# Fitting a nanobody to a greasy, charged patch of shikimate kinase

How do you cover an oily surface without stranding the charges beside it? This site on shikimate kinase poses that problem: phenylalanine, proline and isoleucine sit close to a lysine and several acids. Burying hydrocarbon is generally favorable, while burying a charge without a partner is costly.

The target sequence: MNITLIGMAGAGKSAVGRKIAEILDYQFIDIDRIIAVKDSPQKLIDQFGEKHWLAKEARTVLKLKNISNSIISPGGSIIYSPRAMKFLKNISKIIFLDANPFIIKQRININSRGIIGLKIKSFEEVYDERRPLYKKYADIIIESENKNIAEISREILNLIKYK

The starting binder, a 118-residue nanobody: QVQLQESGGGLVQPGGSLRLSCIASGRTSSLESMGWFRQVPGKERTFVSGISWRSGRTYYVNSVKGRFTISRDRAKNTVYLQMNSLKPEDTAVYYCAAQLLHILETYWGQGTQVTVSS

Here is the predicted structure of the unmutated complex.
């Protein structure tokens, strides 16, 4: 079984994903780290543009053929690619980690995380645009406000084990 | 750069209502959002509700949806939290929070006590 974690940057995808992968003895696949080996996602987006990043992200996801027992953590903008999302839905259970803008801004610097759309939209506008798409693609939605990594991880493990 | 002053807390019976207010002063021209958090002694501060300053879009934790309503008056730099159908588990110190454009730091008020007890 594969699990894909989706949600905004700062929603806890990497921390939860690593924790669950450790517990299940699963591989953890961080899409941003595959693309952005030396430089941050923000630097690559600044240098090559948002369109380039989105295309590379989708292409990287589509190359994940023949994987099993993996936790996949794509970037927050992956939901803009219907083809990549269809592929992920076919190979995995998709879990949306839902965190509101107030919580995310306490966790991270939103201006340095490679968040697509911030050149012309506020962070709240980006969140409001994306949340319906996350909900559309998700098999499971976890509200992550006011929960720590251990609590979120436990909730996910319970839901996937008895479904 | 921004100061926050809460008011409106108090003691109420279960099922009662309170309205919290928070006035922002100082460099308020770059307000992006305002909201409310609450804290029970011995636990971490938790999110309750928030509102985008420009768009008016609102956010709520599930436990307060349908009971609490956040609103803003931009002319007065004030955010309100109407709390209806109050329950004992709503007992906490309520903190006003503000977030500014281009500033990572969250600004906090001093807190106002809400106690729901029979």
């Amino acid at each position: 079984m594969n699990i894909t974690l989706i949600g905004m940057a700062g929603a806890g995808k990497s921390a939860v994903g690593r924790k669950i992968a450790e517990i299940l003895d699963y591989q953890f696949i961080d899409i941003d780290r595959i693309i952005a080996v030396k430089d941050s996602p923000q630097k690559l987006i600044d240098q090559f543009g948002e369109k380039h990043w989105l295309a590379k992200e989708a292409r990287t996801v589509l190359k994940l053929k023949n994987i099993s027992n993996s936790i996949i953590s794509p970037g927050g903008s992956i939901i803009y690619s219907p083809r990549a999302m269809k592929f992920l839905k076919n190979i995995s259970k998709i879990i949306f980690l839902d965190a509101n803008p107030f919580i995310i801004k306490q966790r991270i610097n939103i201006n340095s995380r490679g968040i697509i759309g911030l050149k012309i939209k506020s962070f709240e506008e980006v969140y409001d645009e994306r949340r319906p798409l996350y909900k559309k693609y998700a098999d499971i939605i976890i509200e992550s406000e006011n929960k720590n990594i251990a609590e979120i991880s436990r909730e996910i493990l319970n839901l996937i084990k008895y479904k | 750069q921004v100061q926050l002053q809460e008011s409106g807390g108090g003691l109420v019976q279960p099922g009662g209502s309170l309205r919290l207010s928070c006035i922002a002063s100082g460099r308020t021209s770059s307000l992006e959002s305002m909201g409310w958090f609450r804290q029970v002694p011995g636990k971490e501060r938790t999110f309750v509700s928030g509102i985008s300053w420009r768009s008016g879009r609102t956010y709520y934790v599930n436990s307060v949806k349908g009971r609490f309503t956040i609103s803003r008056d931009r002319a007065k730099n004030t955010v309100y939290l109407q709390m209806n159908s109050l329950k004992p588990e709503d007992t906490a110190v309520y903190y006003c929070a503000a977030q500014l454009l281009h500033i990572l730091e969250t600004y906090w008020g001093q807190g106002t006590q809400v106690t729901v007890s029979s």

Numbering runs sequentially along each chain, without an antibody numbering scheme. All structures and binding effects here are computed predictions, not laboratory measurements.

At the start, the binder's F37 and F47 lie against target F102 and I103, while its E32, R54 and R57 pair with target K105, E125 and D128, respectively. Each trial mutates the parent, meaning the best design so far. CDR1, CDR2 and CDR3 are the binder's variable loops.

## Trial 1

How is predicted binding affected by G to R at position 50, R to N at 54 and L to T at 104?

Result: Very negatively. The binder's G50 only grazes target F102, its R54 pairs with target E125, and its L104 rests on target N109. The variant has no reliable pose. A bulky charge beside F102 could be responsible, as could either lost side chain.

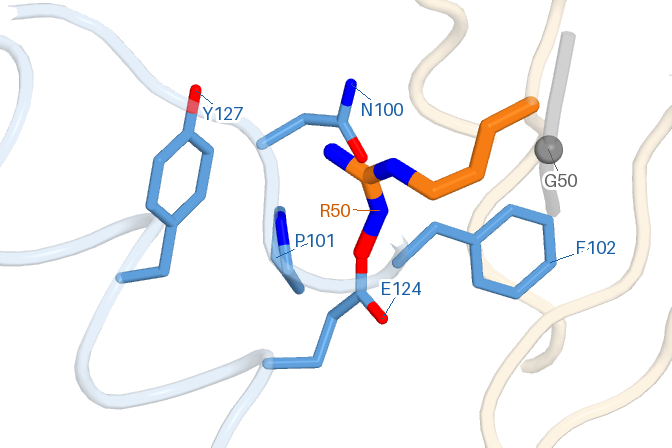
G to R at position 50 near target P101, F102 and E124, with the old side chain gray, the new one orange and target residues blue. Dashes in these pictures mark polar contacts in a single prediction; the text follows the consensus of the predictions, so the two can differ.

## Trial 2

Do S to V at position 33 and Y to A at 59 compromise predicted binding?

Result: Yes, severely. In the parent, CDR1's S33 touches target F102, and CDR2's Y59 covers target P101 and Y127. The variant cannot be placed with confidence. Alanine gives up a whole aromatic ring, a plausible cost, though valine may share the blame.

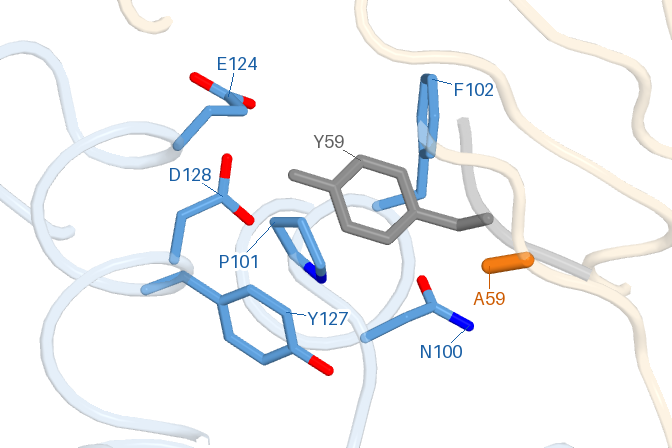
Y to A at position 59, near target P101, Y127 and D128.

## Trial 3

Would G to R at position 35 leave the binder holding the target any differently?

Result: Yes, far more weakly, by prediction. CDR1's G35 lies just within reach of target F102, and with arginine there, no trustworthy pose emerges. This mutation acts alone, suggesting that the space beside the ring cannot accommodate a long, charged side chain.

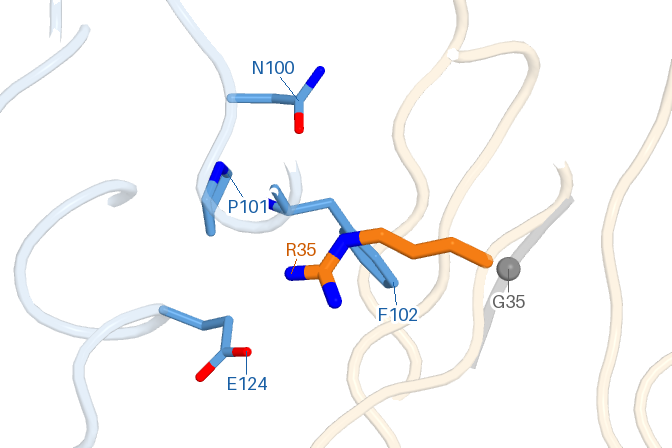
G to R at position 35, laid onto the parent's pose near target P101 and F102.

## Trial 4

Are S to F at position 33, G to V at 50 and Q to W at 99 predicted to strengthen or weaken binding?

Result: To weaken it. All three binder positions border target F102. CDR3's Q99 also hydrogen-bonds to that residue's backbone and leans on target K105. The variant's pose is uncertain; enlarging all three side chains may crowd the ring, but none can be singled out.

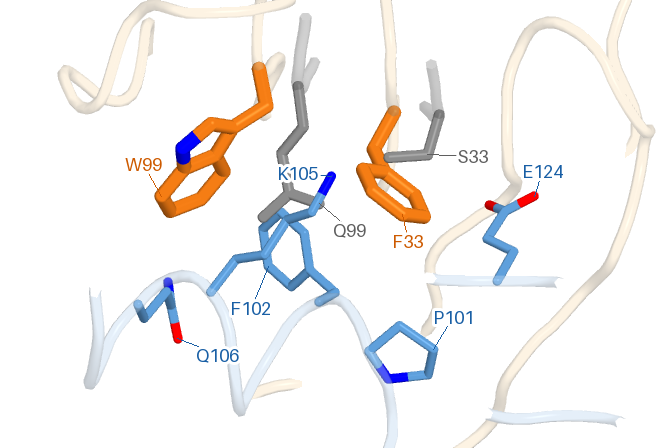
Q to W at position 99 and S to F at 33, near target F102, K105 and E124.

## Trial 5

Where does a variant with G to T at position 35 and Y to D at 59 stand against the parent?

Result: Far behind in predicted binding, with no dependable pose. Threonine adds a branch where glycine barely meets target F102. Aspartate removes the ring covering target P101 and Y127 and puts an acid near target D128. Either could be costly.

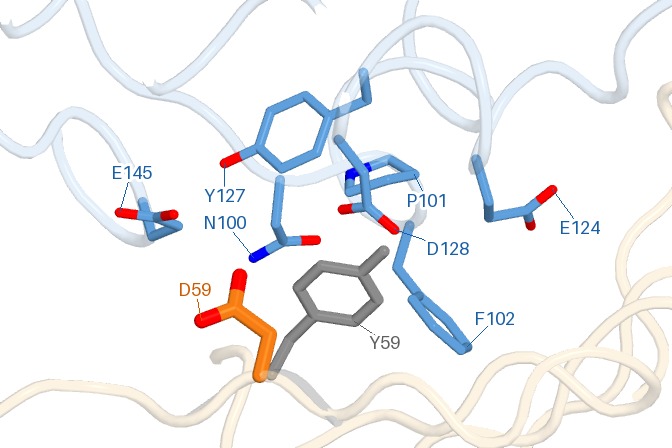
Y to D at position 59, laid onto the parent's pose near target P101, Y127 and D128.

## Trial 6

What does S to T at position 55 do to predicted binding?

Result: It improves it, and this variant becomes the parent. Neither residue keeps a steady contact with the target, so the effect is presumably indirect, perhaps through CDR2's shape. Elsewhere, binder E32 gains a hydrogen bond to target E124's backbone, and binder L100's backbone gains one to target K105. Binder F37 loses its packing on target I103, and binder R57 its packing on target D128.

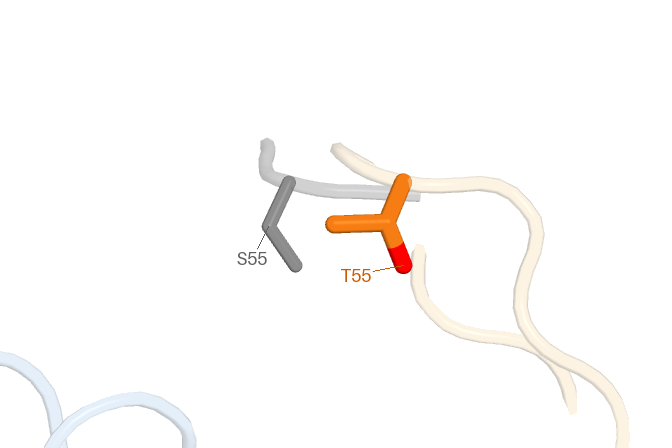
S to T at position 55, with no target residue close enough to draw.

## Trial 7

Does S to T at position 52 compromise modelled binding?

Result: Yes, it does. CDR2's S52 hydrogen-bonds to target E124, whereas threonine merely presses against it. Binder E32 also loses its bond to E124's backbone, and binder F37 and A97 come off target F102. Threonine still has a hydroxyl, so its extra methyl probably upsets a close fit.

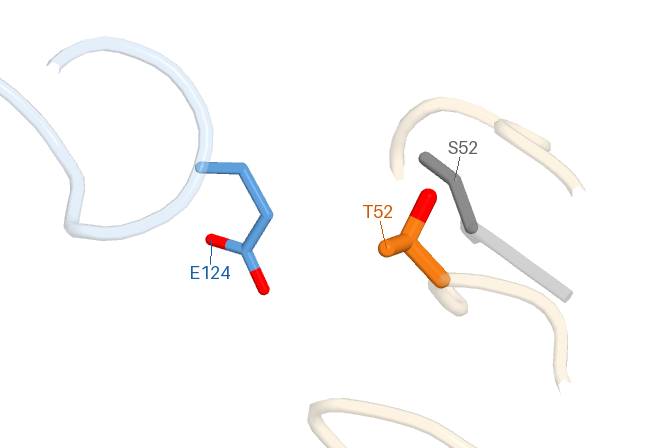
S to T at position 52, beside target E124.

## Trial 8

Would S to F at position 33 and R to Y at 57 change how the binder holds the target?

Result: Yes, it is predicted to bind more strongly, and both mutations carry forward. Where serine touches only target F102, phenylalanine reaches target P101, F102, F123 and E124. Tyrosine trades the salt bridge with target D128 for packing, and binder S52 shifts its hydrogen bond from E124 to D128. The ring at 33 is an appealing explanation, though it isn't tested alone.

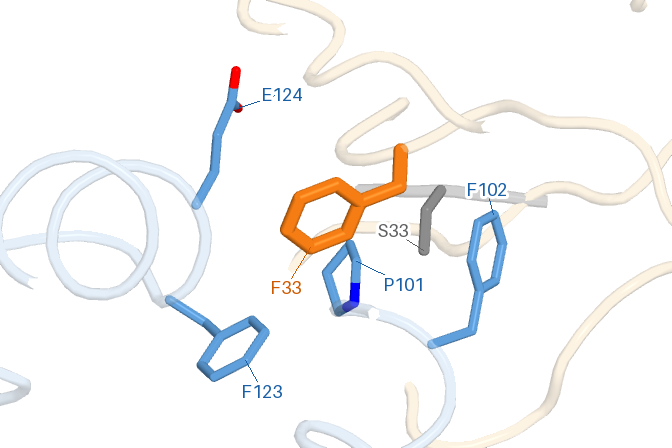
S to F at position 33, among target P101, F102, F123 and E124.

## Trial 9

Are T to W at position 58 and Y to E at 59 expected to strengthen or weaken binding?

Result: To weaken it greatly. Binder T58 only brushes target R131, but Y59 now lies against target P101, Y127 and R131 and hydrogen-bonds to D128. The variant finds no convincing pose. Glutamate may repel D128, and tryptophan may be too bulky. Every replacement of Y59 has fared badly, though always alongside another mutation.

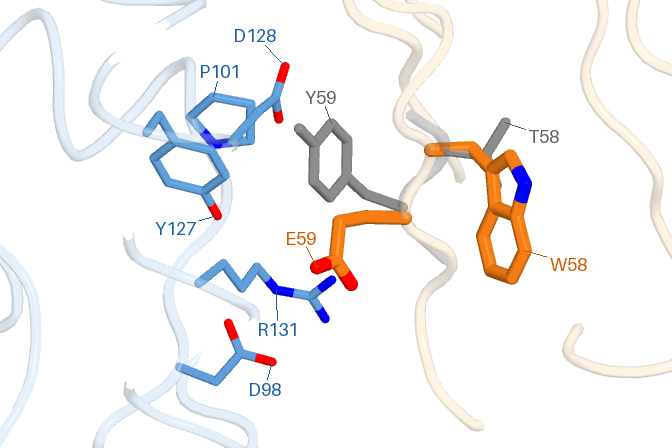
Y to E at position 59 and T to W at 58, laid onto the parent's pose near target Y127, D128 and R131.

## Trial 10

Where do Y to R at position 57 and L to P at 104 leave the design relative to the parent?

Result: Ahead in predicted binding, making this the new parent. Arginine restores the salt bridge with target D128, and binder S52 bonds to target E124 again, although binder F33 leaves target F123. Proline keeps leucine's contact with target N109 and may stiffen CDR3. Either mutation could supply the gain.

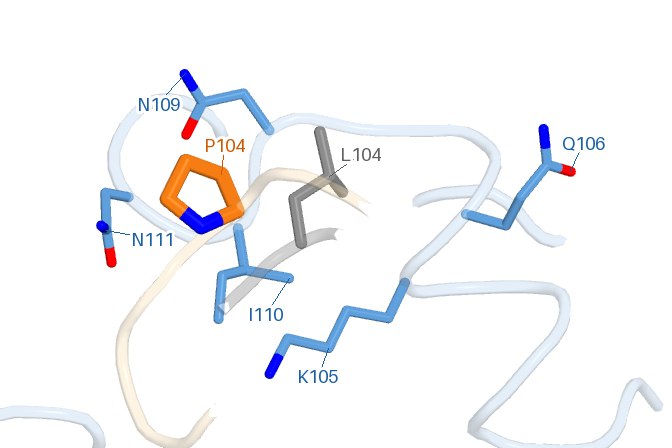
L to P at position 104, near target K105, N109 and N111.

## Trial 11

How does computed binding respond to E to L at position 32 and T to V at 55?

Result: Very negatively. Binder E32 forms a salt bridge with target K105 and a hydrogen bond to target E124's backbone; leucine just rests on K105. Those bonds seem to outweigh the awkwardness of having one acid near another. Valine, like threonine, hardly touches E124, but position 55 has mattered indirectly before. Binder H102 also loses its backbone bond to target N111.

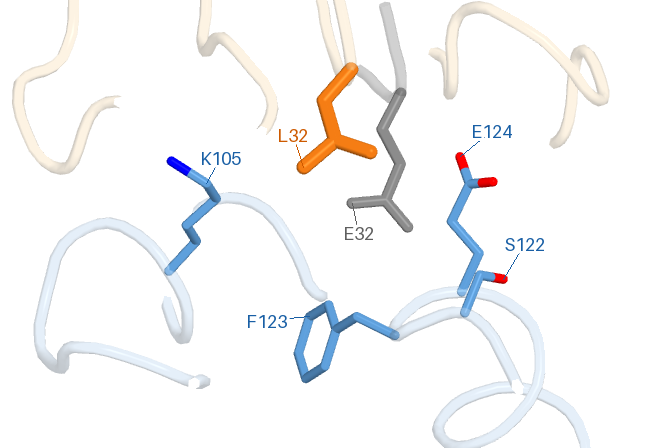
E to L at position 32, near target K105 and E124.

## Trial 12

Do S to F at position 29, G to A at 50 and I to Y at 103 compromise predicted binding?

Result: No, they strengthen it, and all three enter the parent. Alanine's methyl settles against target F102, which glycine only skims. Position 29 has no steady target contact before or after, and binder position 103 keeps its backbone bond to target K105. Elsewhere, binder R54 pairs with target E124, and binder H102 meets target S122. Alanine offers the most direct explanation, without being isolated.

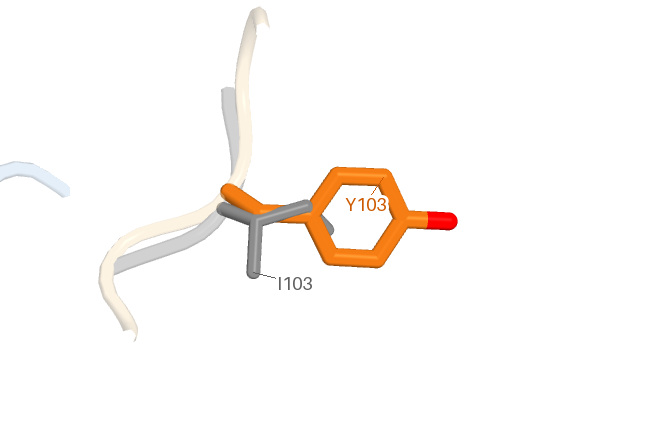
I to Y at position 103, with no target residue near enough to show.

## Trial 13

Would P to I at position 104 make the binder hold the target any differently?

Result: Yes, more weakly in the model. Proline sits against target N109, while isoleucine makes only glancing contact with target K105, I108, N109 and S112. Binder H102's backbone bond to target N111 disappears too. Proline's ring may hold CDR3 in a shape that suits this target loop.

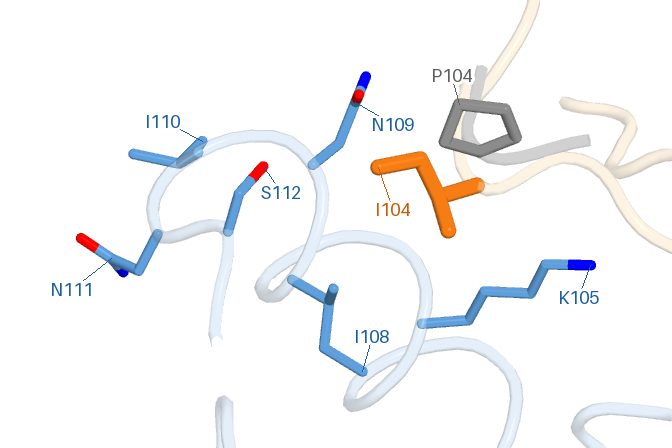
P to I at position 104, near target K105, I108, N109 and S112.

## Trial 14

Are F to S at position 33, A to G at 50 and Y to I at 103 predicted to strengthen or weaken binding?

Result: To weaken it sharply. All three restore starting residues. Serine keeps contact with target F102 but gives up P101 and E124, and glycine has no lasting contact with F102. The backbone bond from binder position 103 to target K105 survives. Thinner packing around F102 is the likeliest cause, though the shares are unknown.

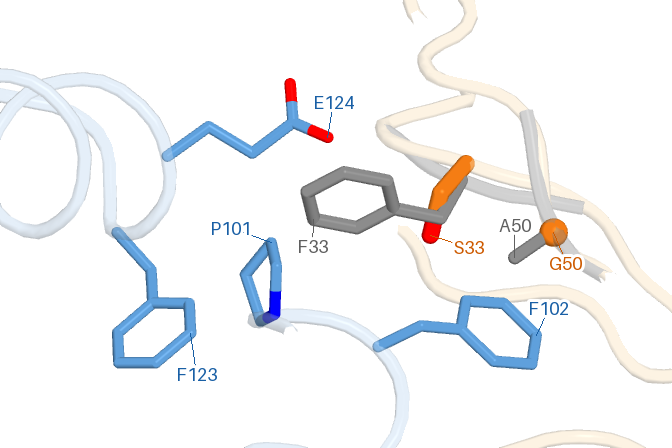
F to S at position 33 and A to G at 50, near target P101, F102 and E124.

## Trial 15

How does a variant with E to V at position 32 and S to M at 52 compare with the parent?

Result: It falls far behind in predicted binding. Both new side chains touch target E124, but the hydrogen bonds to it are gone, as is the salt bridge to target K105. Binder R54 also loses E124, and binder F47 leaves target F102. Greasy contact appears a poor substitute for polar partners here.

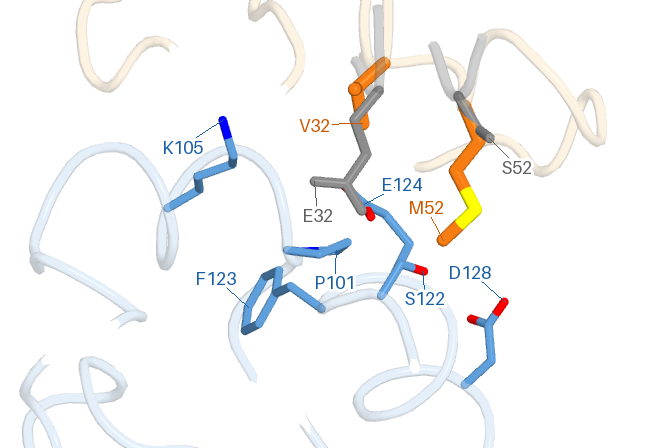
E to V at position 32 and S to M at 52, near target K105, E124 and D128.

## Trial 16

How is predicted binding affected by F to W at position 33, R to Y at 54 and R to E at 57?

Result: Very negatively. Tryptophan, despite its size, retains only target F102, losing P101 and E124. Tyrosine abandons the salt bridge with E124 and finds no stable contact. Glutamate gives up the bridge with target D128 and sits near E124's like charge. Reversing charge against this acidic stretch probably hurts, though any of the three may contribute.

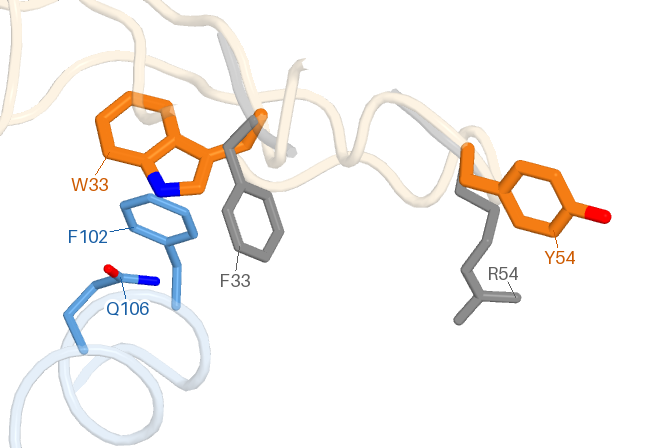
F to W at position 33 and R to Y at 54, with the parent laid onto the new pose near target F102 and Q106.

## Trial 17

Do G to R at position 35 and S to Y at 52 compromise computed binding?

Result: Yes, heavily, and the pose is unresolved. Arginine replaces the glycine next to target F102, a mutation that was damaging alone in trial 3. Tyrosine puts a large ring where serine bonds to target E124, but its own effect cannot be separated.

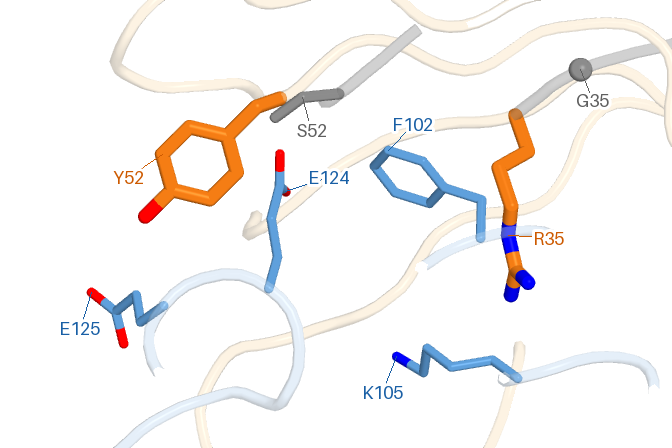
S to Y at position 52 and G to R at 35, near target F102, K105 and E124.

## Trial 18

Would F to V at position 33 and S to N at 52 alter the binder's hold on the target?

Result: Yes, the predicted hold is much weaker, with no credible pose. Valine is smaller than the ring spanning target P101, F102 and E124. Asparagine can donate hydrogen bonds, but may not fit where serine meets E124. Either change could explain the loss.

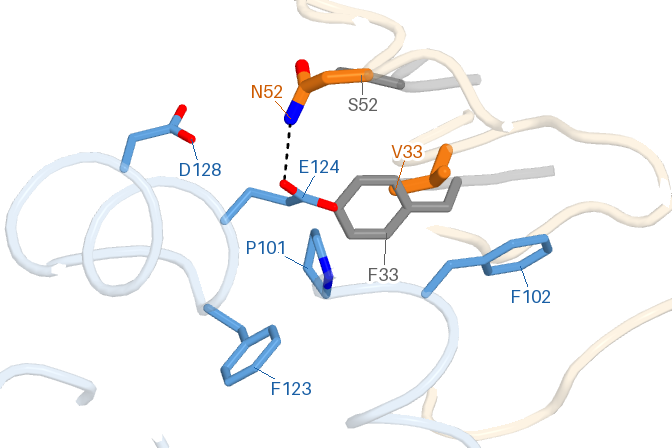
F to V at position 33 and S to N at 52, near target P101, F102 and E124.

## What this target wants from a binder

The best design is the one from trial 12, with a confidently modelled interface and far better predicted binding than the start. It carries S to F at positions 29 and 33, G to A at 50, S to T at 55, I to Y at 103 and L to P at 104.

The final sequence: QVQLQESGGGLVQPGGSLRLSCIASGRTFSLEFMGWFRQVPGKERTFVSAISWRTGRTYYVNSVKGRFTISRDRAKNTVYLQMNSLKPEDTAVYYCAAQLLHYPETYWGQGTQVTVSS

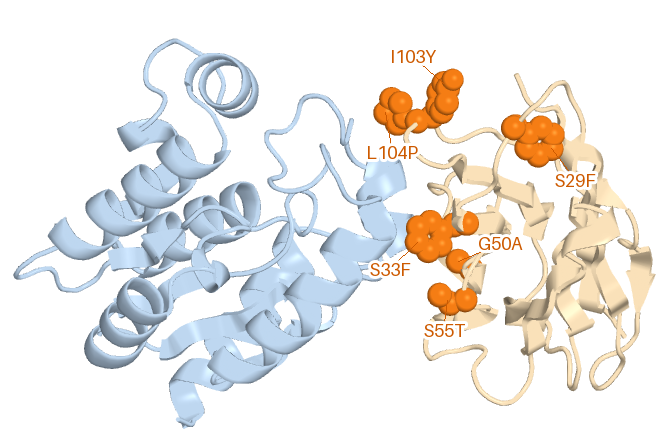
The final complex, with the target pale blue, the binder pale orange and side chains that differ from the start as orange spheres.

The predictions favor a snug enclosure for target F102, built from binder F33, F37, F47, A50, A97 and Q99, with binder Y59 covering target P101. Size seems to matter: the best design has a ring at 33, a methyl at 50 and glycine at 35.

Around that core, they favor matched polar partners: binder E32 for target K105, a small serine at 52 for target E124, and arginines at 54 and 57 facing target E124 and D128. In CDR3, they favor proline at 104 against target N109, alongside backbone bonds to target K105 and N111. Threonine at binder position 55 appears to help indirectly.

They disfavor arginine at binder position 35, threonine at 52 and isoleucine at 104, each tested alone. Combined mutations also caution against greasy residues at 32, larger ones at 52, losing the ring at 59, and acids at 57 or 59, where the target already has acids of its own.